The target is a DUF4351 domain-containing protein from Clostridiaceae.

Target sequence: MTTRDINEIIDKIENTYPEGSEVAMTLAEKLRQEGIEKGIEKGIEKGREEGETKALIKTAIKLLTRKFGILPEELKMKISKLDTTTLEVIIEGILDYKSLEDVKKYIQ

Starting nanobody, numbered sequentially along the chain: QVQLQESGGGLVQAGGSLRLSCAASGSVNIILIAGWYRQAPGKQRELVAHSAPHRPITYADSVKGRFTISRDNAKNTVYLQMNSLKPEDTAVYYCNARIGLISGSSENYWGQGTQVTVSS

Modelled complex:
Amino acid sequence: MTTRDINEIIDKIENTYPEGSEVAMTLAEKLRQEGIEKGIEKGIEKGREEGETKALIKTAIKLLTRKFGILPEELKMKISKLDTTTLEVIIEGILDYKSLEDVKKYIQ
Amino acid sequence: QVQLQESGGGLVQAGGSLRLSCAASGSVNIILIAGWYRQAPGKQRELVAHSAPHRPITYADSVKGRFTISRDNAKNTVYLQMNSLKPEDTAVYYCNARIGLISGSSENYWGQGTQVTVSS
């Protein structure tokens, strides 16, 4: 449920009940609080995901460097643009890669 | 814009075989994770096969040994080989794939589905 969805429900409640009604005020306030709480929850999750991505980039570059030696700068830049899902796939395959060509298929 | 398009469905006799294809088109760099799902009338959609690189392939118990998921990255295509088909396999089959985009991000997409009908 998005912030827009919550606001639309609140608008319907306020249009249905007289303004200042105890029922309308209490219900609308509960829905607004739920919207605030969901917004905070999404903000915390986004911050965790961004931190996770940076850690995965560092891990991928470290593991590839240890296995194959110094990486071309262009390759490191492309790895740094990948999202968490793609980075996890690269890391999970590290023991199976025979050369950097096996990694390049995940990046363009 | 990425699109997934299934093909290869149709009517087949029990015991027969079909091969489903799911072709990804658009700004596709690679298919990262892929799966096949099916939904019979009046039932919930269920996982049939799921493939991620460097992990064991998962199959629903009802299709193990009969169905095989595979992929051809050069063609950006995922396959489901269905052998020894049973009337219980009758359903709409959907492709789902996590697509690595040329930008380096990835997103999930669903195909529109293809009907598989197995007659007795």

Every structure and binding effect we discuss is computed rather than measured.

## Design 1: positions 52 and 98

The p.Ala52Arg plus p.Arg98Gln variant is predicted to bind the target better. In CDR2, Ala52 has no steady partner, whereas arginine forms salt bridges with the target's Glu88 and Glu92, one helical turn apart. In CDR3, Gln98 gives up a salt bridge to target Asp83 and a hydrogen bond to target Thr85, but still rests against that threonine. The new bridges may outweigh these losses, though we cannot separate the edits. Both enter our baseline, the best design so far.

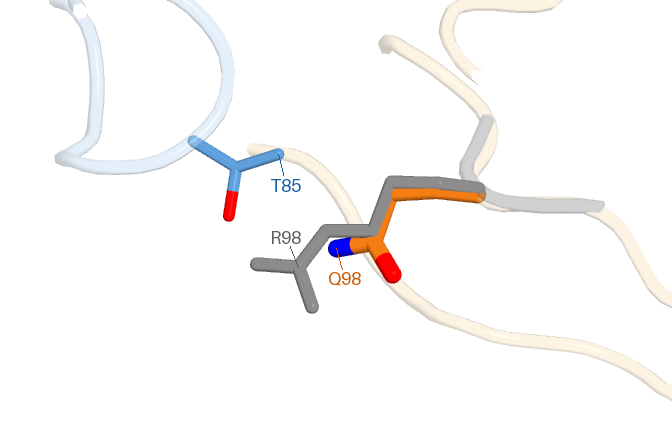
Here is p.Arg98Gln by target Thr85, with the old binder laid onto the new pose, the old side chain gray, the new one orange and the target blue. Only one of the repeated predictions is pictured each time, with dashes for its possible hydrogen bonds; the description keeps to bonds found in a majority of the models.

## Design 2: position 103

Within the binder's CDR3, p.Ser103Gly is predicted to favor binding. Serine has no steady contact, and glycine only grazes the target's Lys81 and Gln108. That explains little, though glycine's flexible backbone may help the loop settle. We carry it forward.

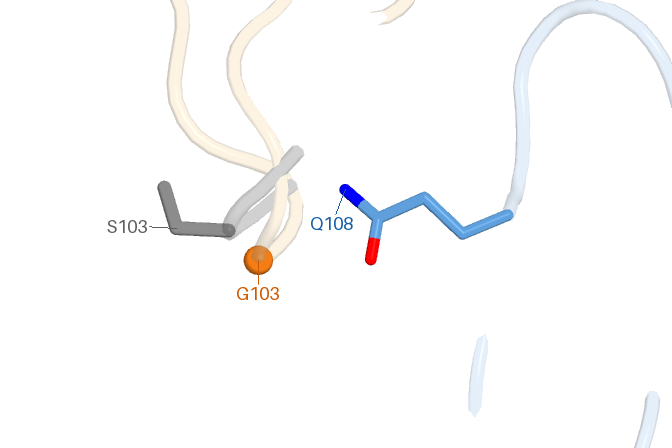
This view shows p.Ser103Gly with target Gln108.

## Design 3: positions 55 and 106

As far as predicted binding goes, p.Arg55Val with p.Ser106Asp is strongly detrimental. In the baseline, Arg55 forms a salt bridge with target Glu92, and Ser106 hydrogen-bonds to target Asp83. The variant cannot be placed reliably on the target. Valine removes a positive charge, and aspartate would put one acid beside another, so either could be responsible. We keep neither.

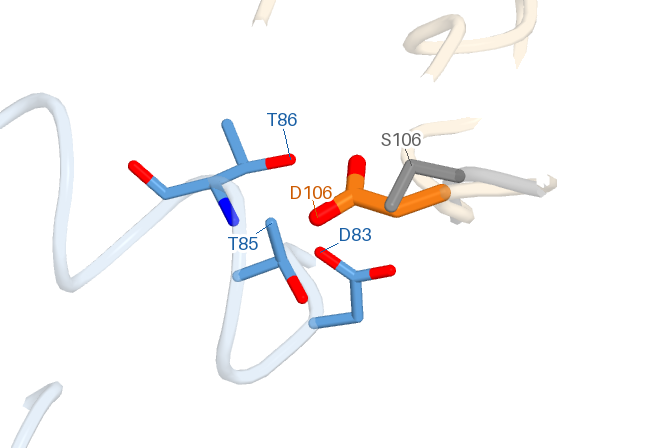
We see p.Ser106Asp laid onto the earlier pose, by target Asp83, Thr85 and Thr86.

## Design 4: positions 33 and 52

The binder bearing p.Ile33Tyr and p.Arg52Lys is expected to stick far worse than the baseline. In CDR1, Tyr33 leans on target Thr85, which isoleucine only brushes. Lys52 keeps the bridge to target Glu92 but loses Glu88, perhaps because its single amine spans two acids less easily than arginine's broad tip. The binder's Pro53 also leaves target Val89, and its His54 loses a hydrogen bond to target Tyr106. The baseline stands.

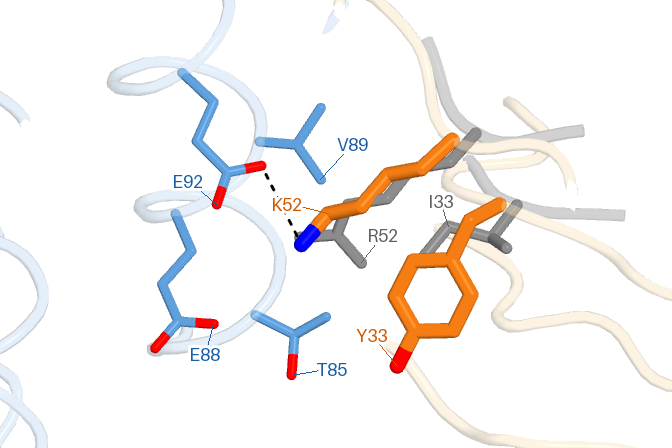
The edits p.Arg52Lys and p.Ile33Tyr appear with target Thr85, Glu88, Val89 and Glu92.

## Design 5: positions 32 and 33

The p.Leu32Gln plus p.Ile33Tyr variant is predicted to bind worse. Leu32, in CDR1, lies against the target's Thr86 and Tyr106, while glutamine finds no steady partner. The binder adopts another pose, with Tyr33 on target Val89. Losing a nonpolar contact plausibly costs more than the ring supplies, and we drop both edits.

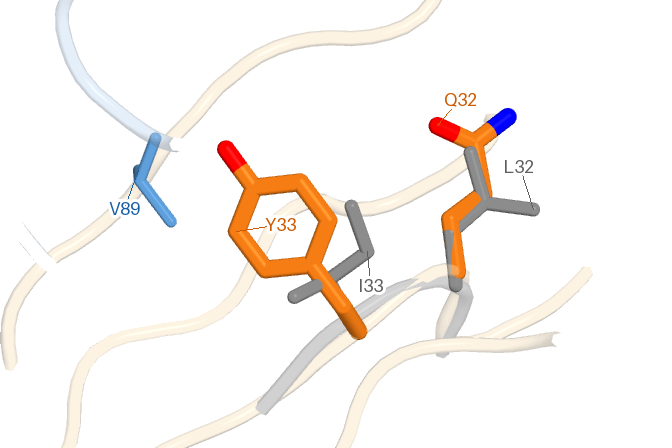
With the old binder laid onto the new pose, we see p.Leu32Gln, p.Ile33Tyr and target Val89.

## Design 6: positions 55 and 100

Within the binding loops, p.Arg55Lys and p.Gly100Lys together are predicted to favor binding. Lys55 rests against target Glu92 without arginine's salt bridge. Gly100, in CDR3, has no steady contact, but lysine hydrogen-bonds to the backbone of Gln108, the last residue of the target chain.

Elsewhere, the binder's Asn29 gains a hydrogen bond to that same backbone, and its Leu32 adds packing against target Thr85 and Val89. Two hydrogen bonds go: binder His54 to target Tyr106, and binder Gly104 to target Asp83. The extra hold on the chain end and helix may explain the net gain. Both edits join the baseline.

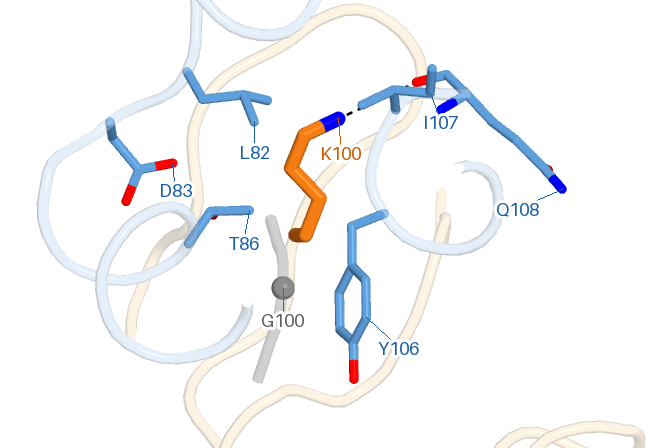
Around p.Gly100Lys are target Leu82, Asp83, Thr86, Tyr106, Ile107 and Gln108.

## Design 7: position 106

For predicted binding, p.Ser106Asn is strongly detrimental. The binder's Ser106 holds target Asp83 through both backbone and side chain, and asparagine keeps only the side-chain bond. Binder Lys100 gains a salt bridge to that aspartate and His54 regains its bond to target Tyr106, but the binder's Asn29, Leu32 and Gln98 each lose a contact. Serine's small size probably matters, since even this modest enlargement rearranges contacts in all three loops. Serine stays.

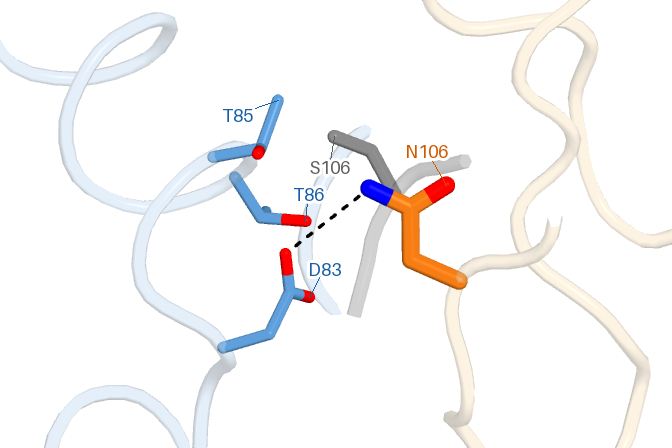
Here p.Ser106Asn appears with target Asp83, Thr85 and Thr86.

## Design 8: positions 32 and 33

The binder bearing p.Leu32Met and p.Ile33Ser is expected to stick far worse than the baseline. By now Leu32 nestles among the target's Thr85, Thr86, Val89 and Tyr106, while Ile33 just brushes Thr85. Neither replacement makes steady contact, and the pose changes. Methionine is also nonpolar, so leucine's branched shape may matter, although the serine could share the blame. We discard the pair.

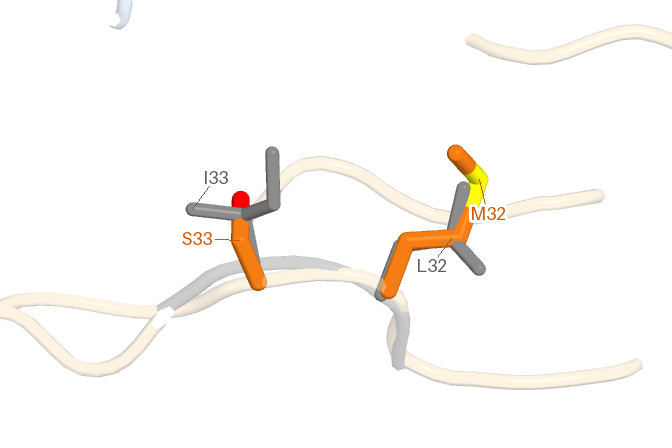
The old binder is laid onto the new pose for p.Leu32Met and p.Ile33Ser, with no target residue near enough to draw.

## Design 9: position 32

The p.Leu32Asp variant is predicted to bind far worse. All of leucine's packing disappears, and the binder sits differently. This time the edit stands alone, so we can attribute the loss to position 32. A short, charged side chain is presumably costly to bury against methyl groups and an aromatic ring. We keep leucine.

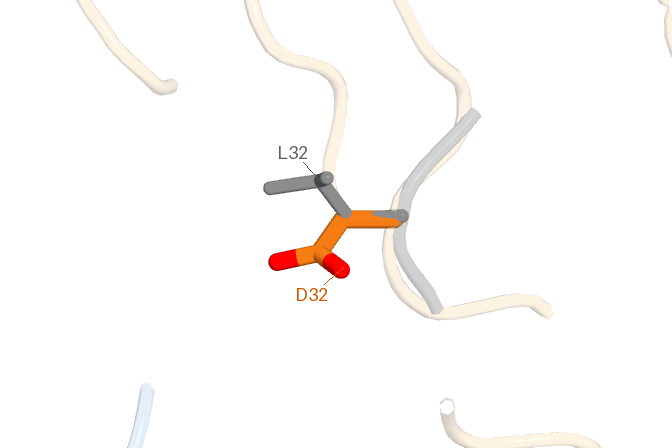
For p.Leu32Asp, with the old binder laid onto the new pose, no target residue is close enough to show.

## Design 10: positions 29 and 32

Within CDR1, p.Asn29Met with p.Leu32Asn is predicted to disfavor binding strongly. The baseline's Asn29 hydrogen-bonds to the backbone of target Lys105 and Gln108, a job that suits methionine poorly. Meanwhile, a polar amide replaces leucine at the largely nonpolar patch. No dependable pose emerges, so these remain inferences, and neither edit is kept.

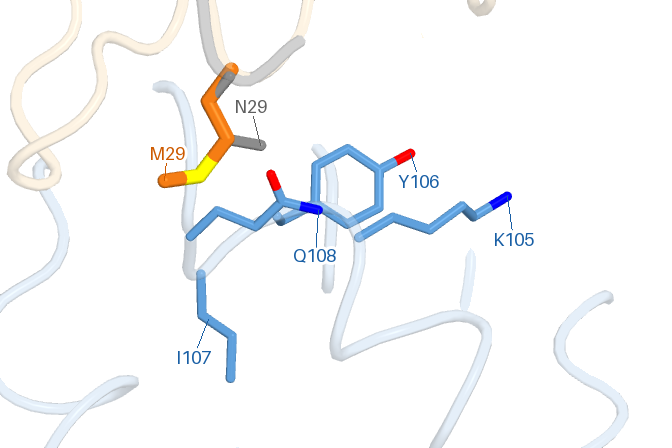
Laid onto the earlier pose, p.Asn29Met appears by target Lys105, Tyr106, Ile107 and Gln108.

## Design 11: positions 52 and 103

As far as computed binding goes, p.Arg52Gly with p.Gly103Ala is highly detrimental. Glycine removes the side chain that bridges target Glu88 and Glu92. The baseline's Gly103 now shares a backbone-to-backbone hydrogen bond with target Gln108, which an added methyl group might disturb. The variant's placement is too uncertain to tell us more, and the baseline stays.

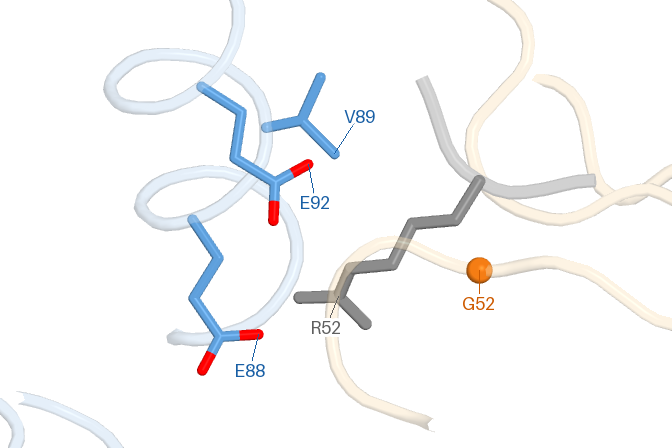
This is p.Arg52Gly with target Glu88, Val89 and Glu92.

## Design 12: positions 32 and 54

The binder bearing p.Leu32Phe and p.His54Gly is expected to stick far worse than the baseline. His54, in CDR2, lies over the target's Glu92, Gly93 and Asp96 and hydrogen-bonds to that aspartate. Glycine has no side chain to do this, and phenylalanine may be too bulky for leucine's place. We get no trustworthy pose, and both edits are set aside.

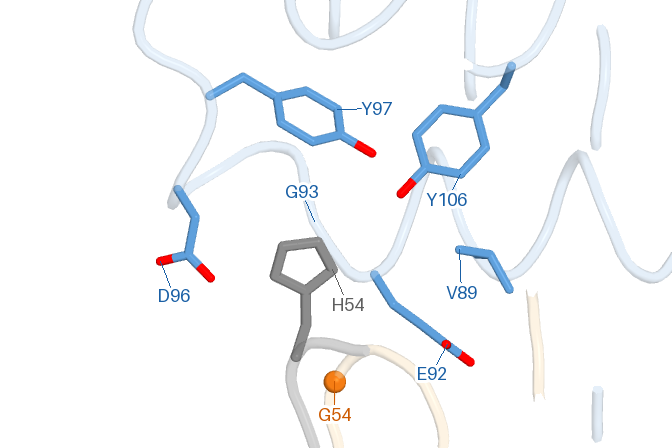
We see p.His54Gly laid onto the earlier pose, near target residues including Glu92, Gly93 and Asp96.

## Design 13: positions 105 and 106

The p.Ser105Asn plus p.Ser106Leu variant is predicted to bind worse. The binder's Asn105 loses serine's contact with target Asp83, and its Leu106 trades hydrogen bonds for packing against target Asp83 and Thr85. CDR2 gains contacts, but the binder's Asn29 and Lys100 each lose a hydrogen bond to the target backbone, and Gln98 leaves target Thr85. Packing seems a poor substitute for hydrogen bonds beside a carboxylate. We keep both serines.

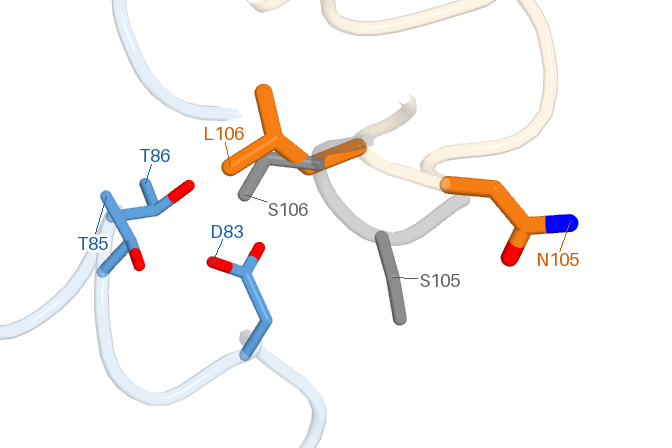
The edits p.Ser106Leu and p.Ser105Asn appear with target Asp83, Thr85 and Thr86.

## Design 14: position 32

Within the binding region, p.Leu32Tyr is predicted to disfavor binding strongly. Leucine fits between the target's helix and its Tyr106, whereas the variant has no reliable placement. The larger, rigid ring probably crowds that space, so we again retain leucine.

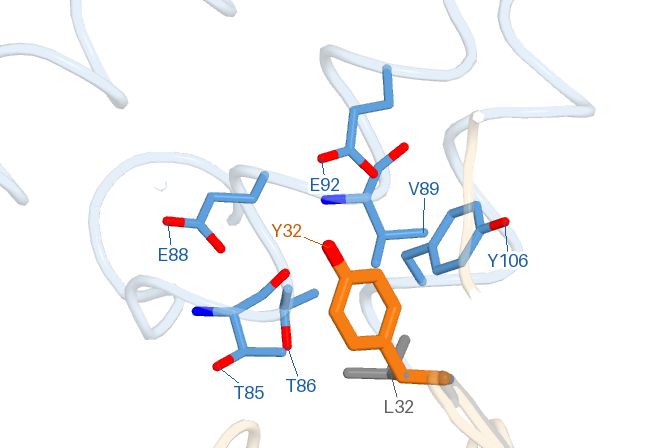
Laid onto the earlier pose, p.Leu32Tyr appears among target residues including Thr85, Thr86, Val89 and Tyr106.

## Design 15: position 29

For predicted binding, p.Asn29His is detrimental. Histidine keeps the hydrogen bond to the backbone of target Lys105 and lies against target Tyr106 and Gln108, but loses the bond to Gln108. The binder's Lys100 loses its bond there too, and Leu32 slips off target Thr85 and Val89. Despite some gains elsewhere, the compact amide appears to suit the chain end better. Asparagine stays.

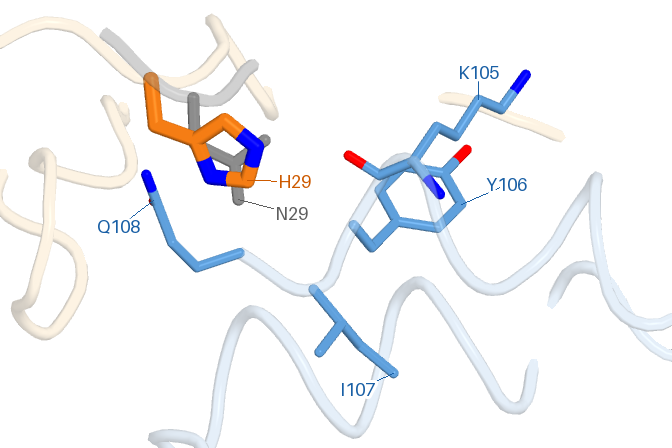
Here is p.Asn29His with target Lys105, Tyr106, Ile107 and Gln108.

## Design 16: positions 53 and 102

The binder bearing p.Pro53Asp and p.Ile102Arg is expected to stick far worse than the baseline. Pro53 sits on target Val89, and Ile102, in CDR3, grazes target Gln108. Neither replacement holds a contact. The binder's His54 also lets go of target Asp96, and its Ser105 of target Asp83. Swapping rigid proline for an acid beside an acidic helix may unsettle CDR2, but the arginine could contribute too. We keep neither.

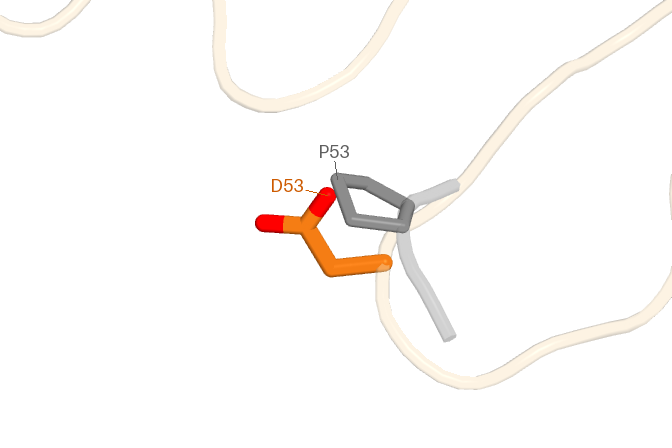
The old binder is laid onto the new pose for p.Pro53Asp, with no target residue within drawing range.

## Design 17: position 106

The p.Ser106Arg variant is predicted to bind far worse. We might expect arginine to pair with target Asp83, yet no convincing pose emerges. The likely problem is size, since serine's hydrogen bonds bring the loop close to the target and may leave little room. The baseline is unchanged.

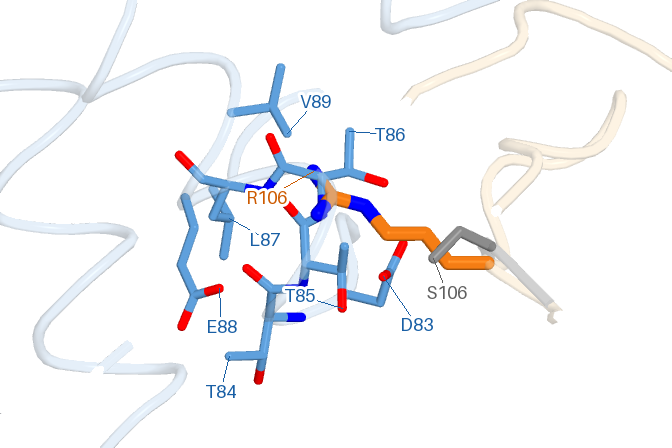
We see p.Ser106Arg laid onto the earlier pose, along target Asp83 through Val89.

## Design 18: position 54

Within CDR2, p.His54Tyr has a roughly neutral influence on predicted binding. Tyrosine still covers the target's Glu92, Gly93 and Asp96, and extends to its Val89 and Tyr97. The hydrogen bond switches from target Asp96 to target Tyr106. Gains and losses apparently balance, and we stay with histidine.

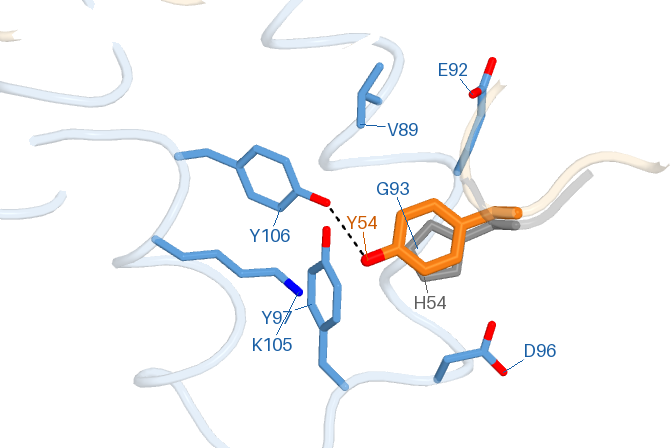
Around p.His54Tyr are target Val89, Glu92, Gly93, Asp96, Tyr97, Lys105 and Tyr106.

## What this target wants

The overall best is design 6, carrying p.Ala52Arg, p.Arg55Lys, p.Arg98Gln, p.Gly100Lys and p.Ser103Gly. It is predicted to bind far better than the starting nanobody, with a confidently modelled interface.

Final sequence: QVQLQESGGGLVQAGGSLRLSCAASGSVNIILIAGWYRQAPGKQRELVAHSRPHKPITYADSVKGRFTISRDNAKNTVYLQMNSLKPEDTAVYYCNAQIKLIGGSSENYWGQGTQVTVSS

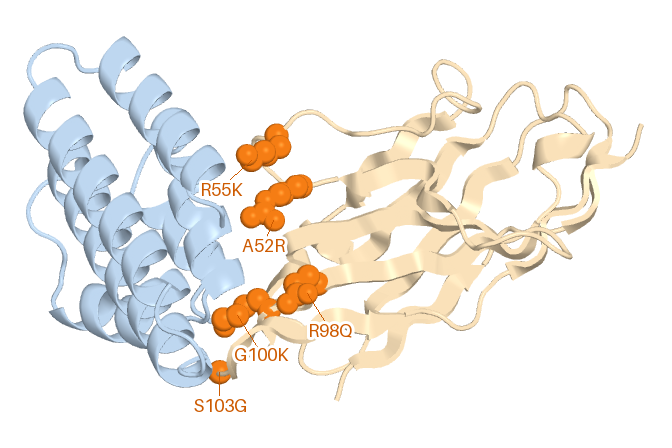
The whole final complex shows the target in pale blue and the binder in pale orange, with side chains that differ from the start as orange spheres.

In CDR1, the predictions favor leucine at 32, fitted against the target's Thr85, Thr86, Val89 and Tyr106, and asparagine at 29 to hydrogen-bond to the backbone near the target's chain end.

In CDR2, they favor designs with Arg52 spanning target Glu88 and Glu92, Pro53 on target Val89 and a positive side chain at 55, although this evidence comes from paired edits. Position 54 accepts histidine or tyrosine, both rings that can hydrogen-bond.

In CDR3, they favor glycine at 103 and the small hydroxyl side chain of serine at 106, facing target Asp83. Gln98 and Lys100 contact target Thr85 and Gln108 respectively, though neither is tested alone.

The predictions argue against an acid or a bulky ring at binder position 32, larger side chains at 106, and probably added negative charge facing this acidic surface. Above all, they favor preserving the close fit of the binder's Leu32 and Ser106.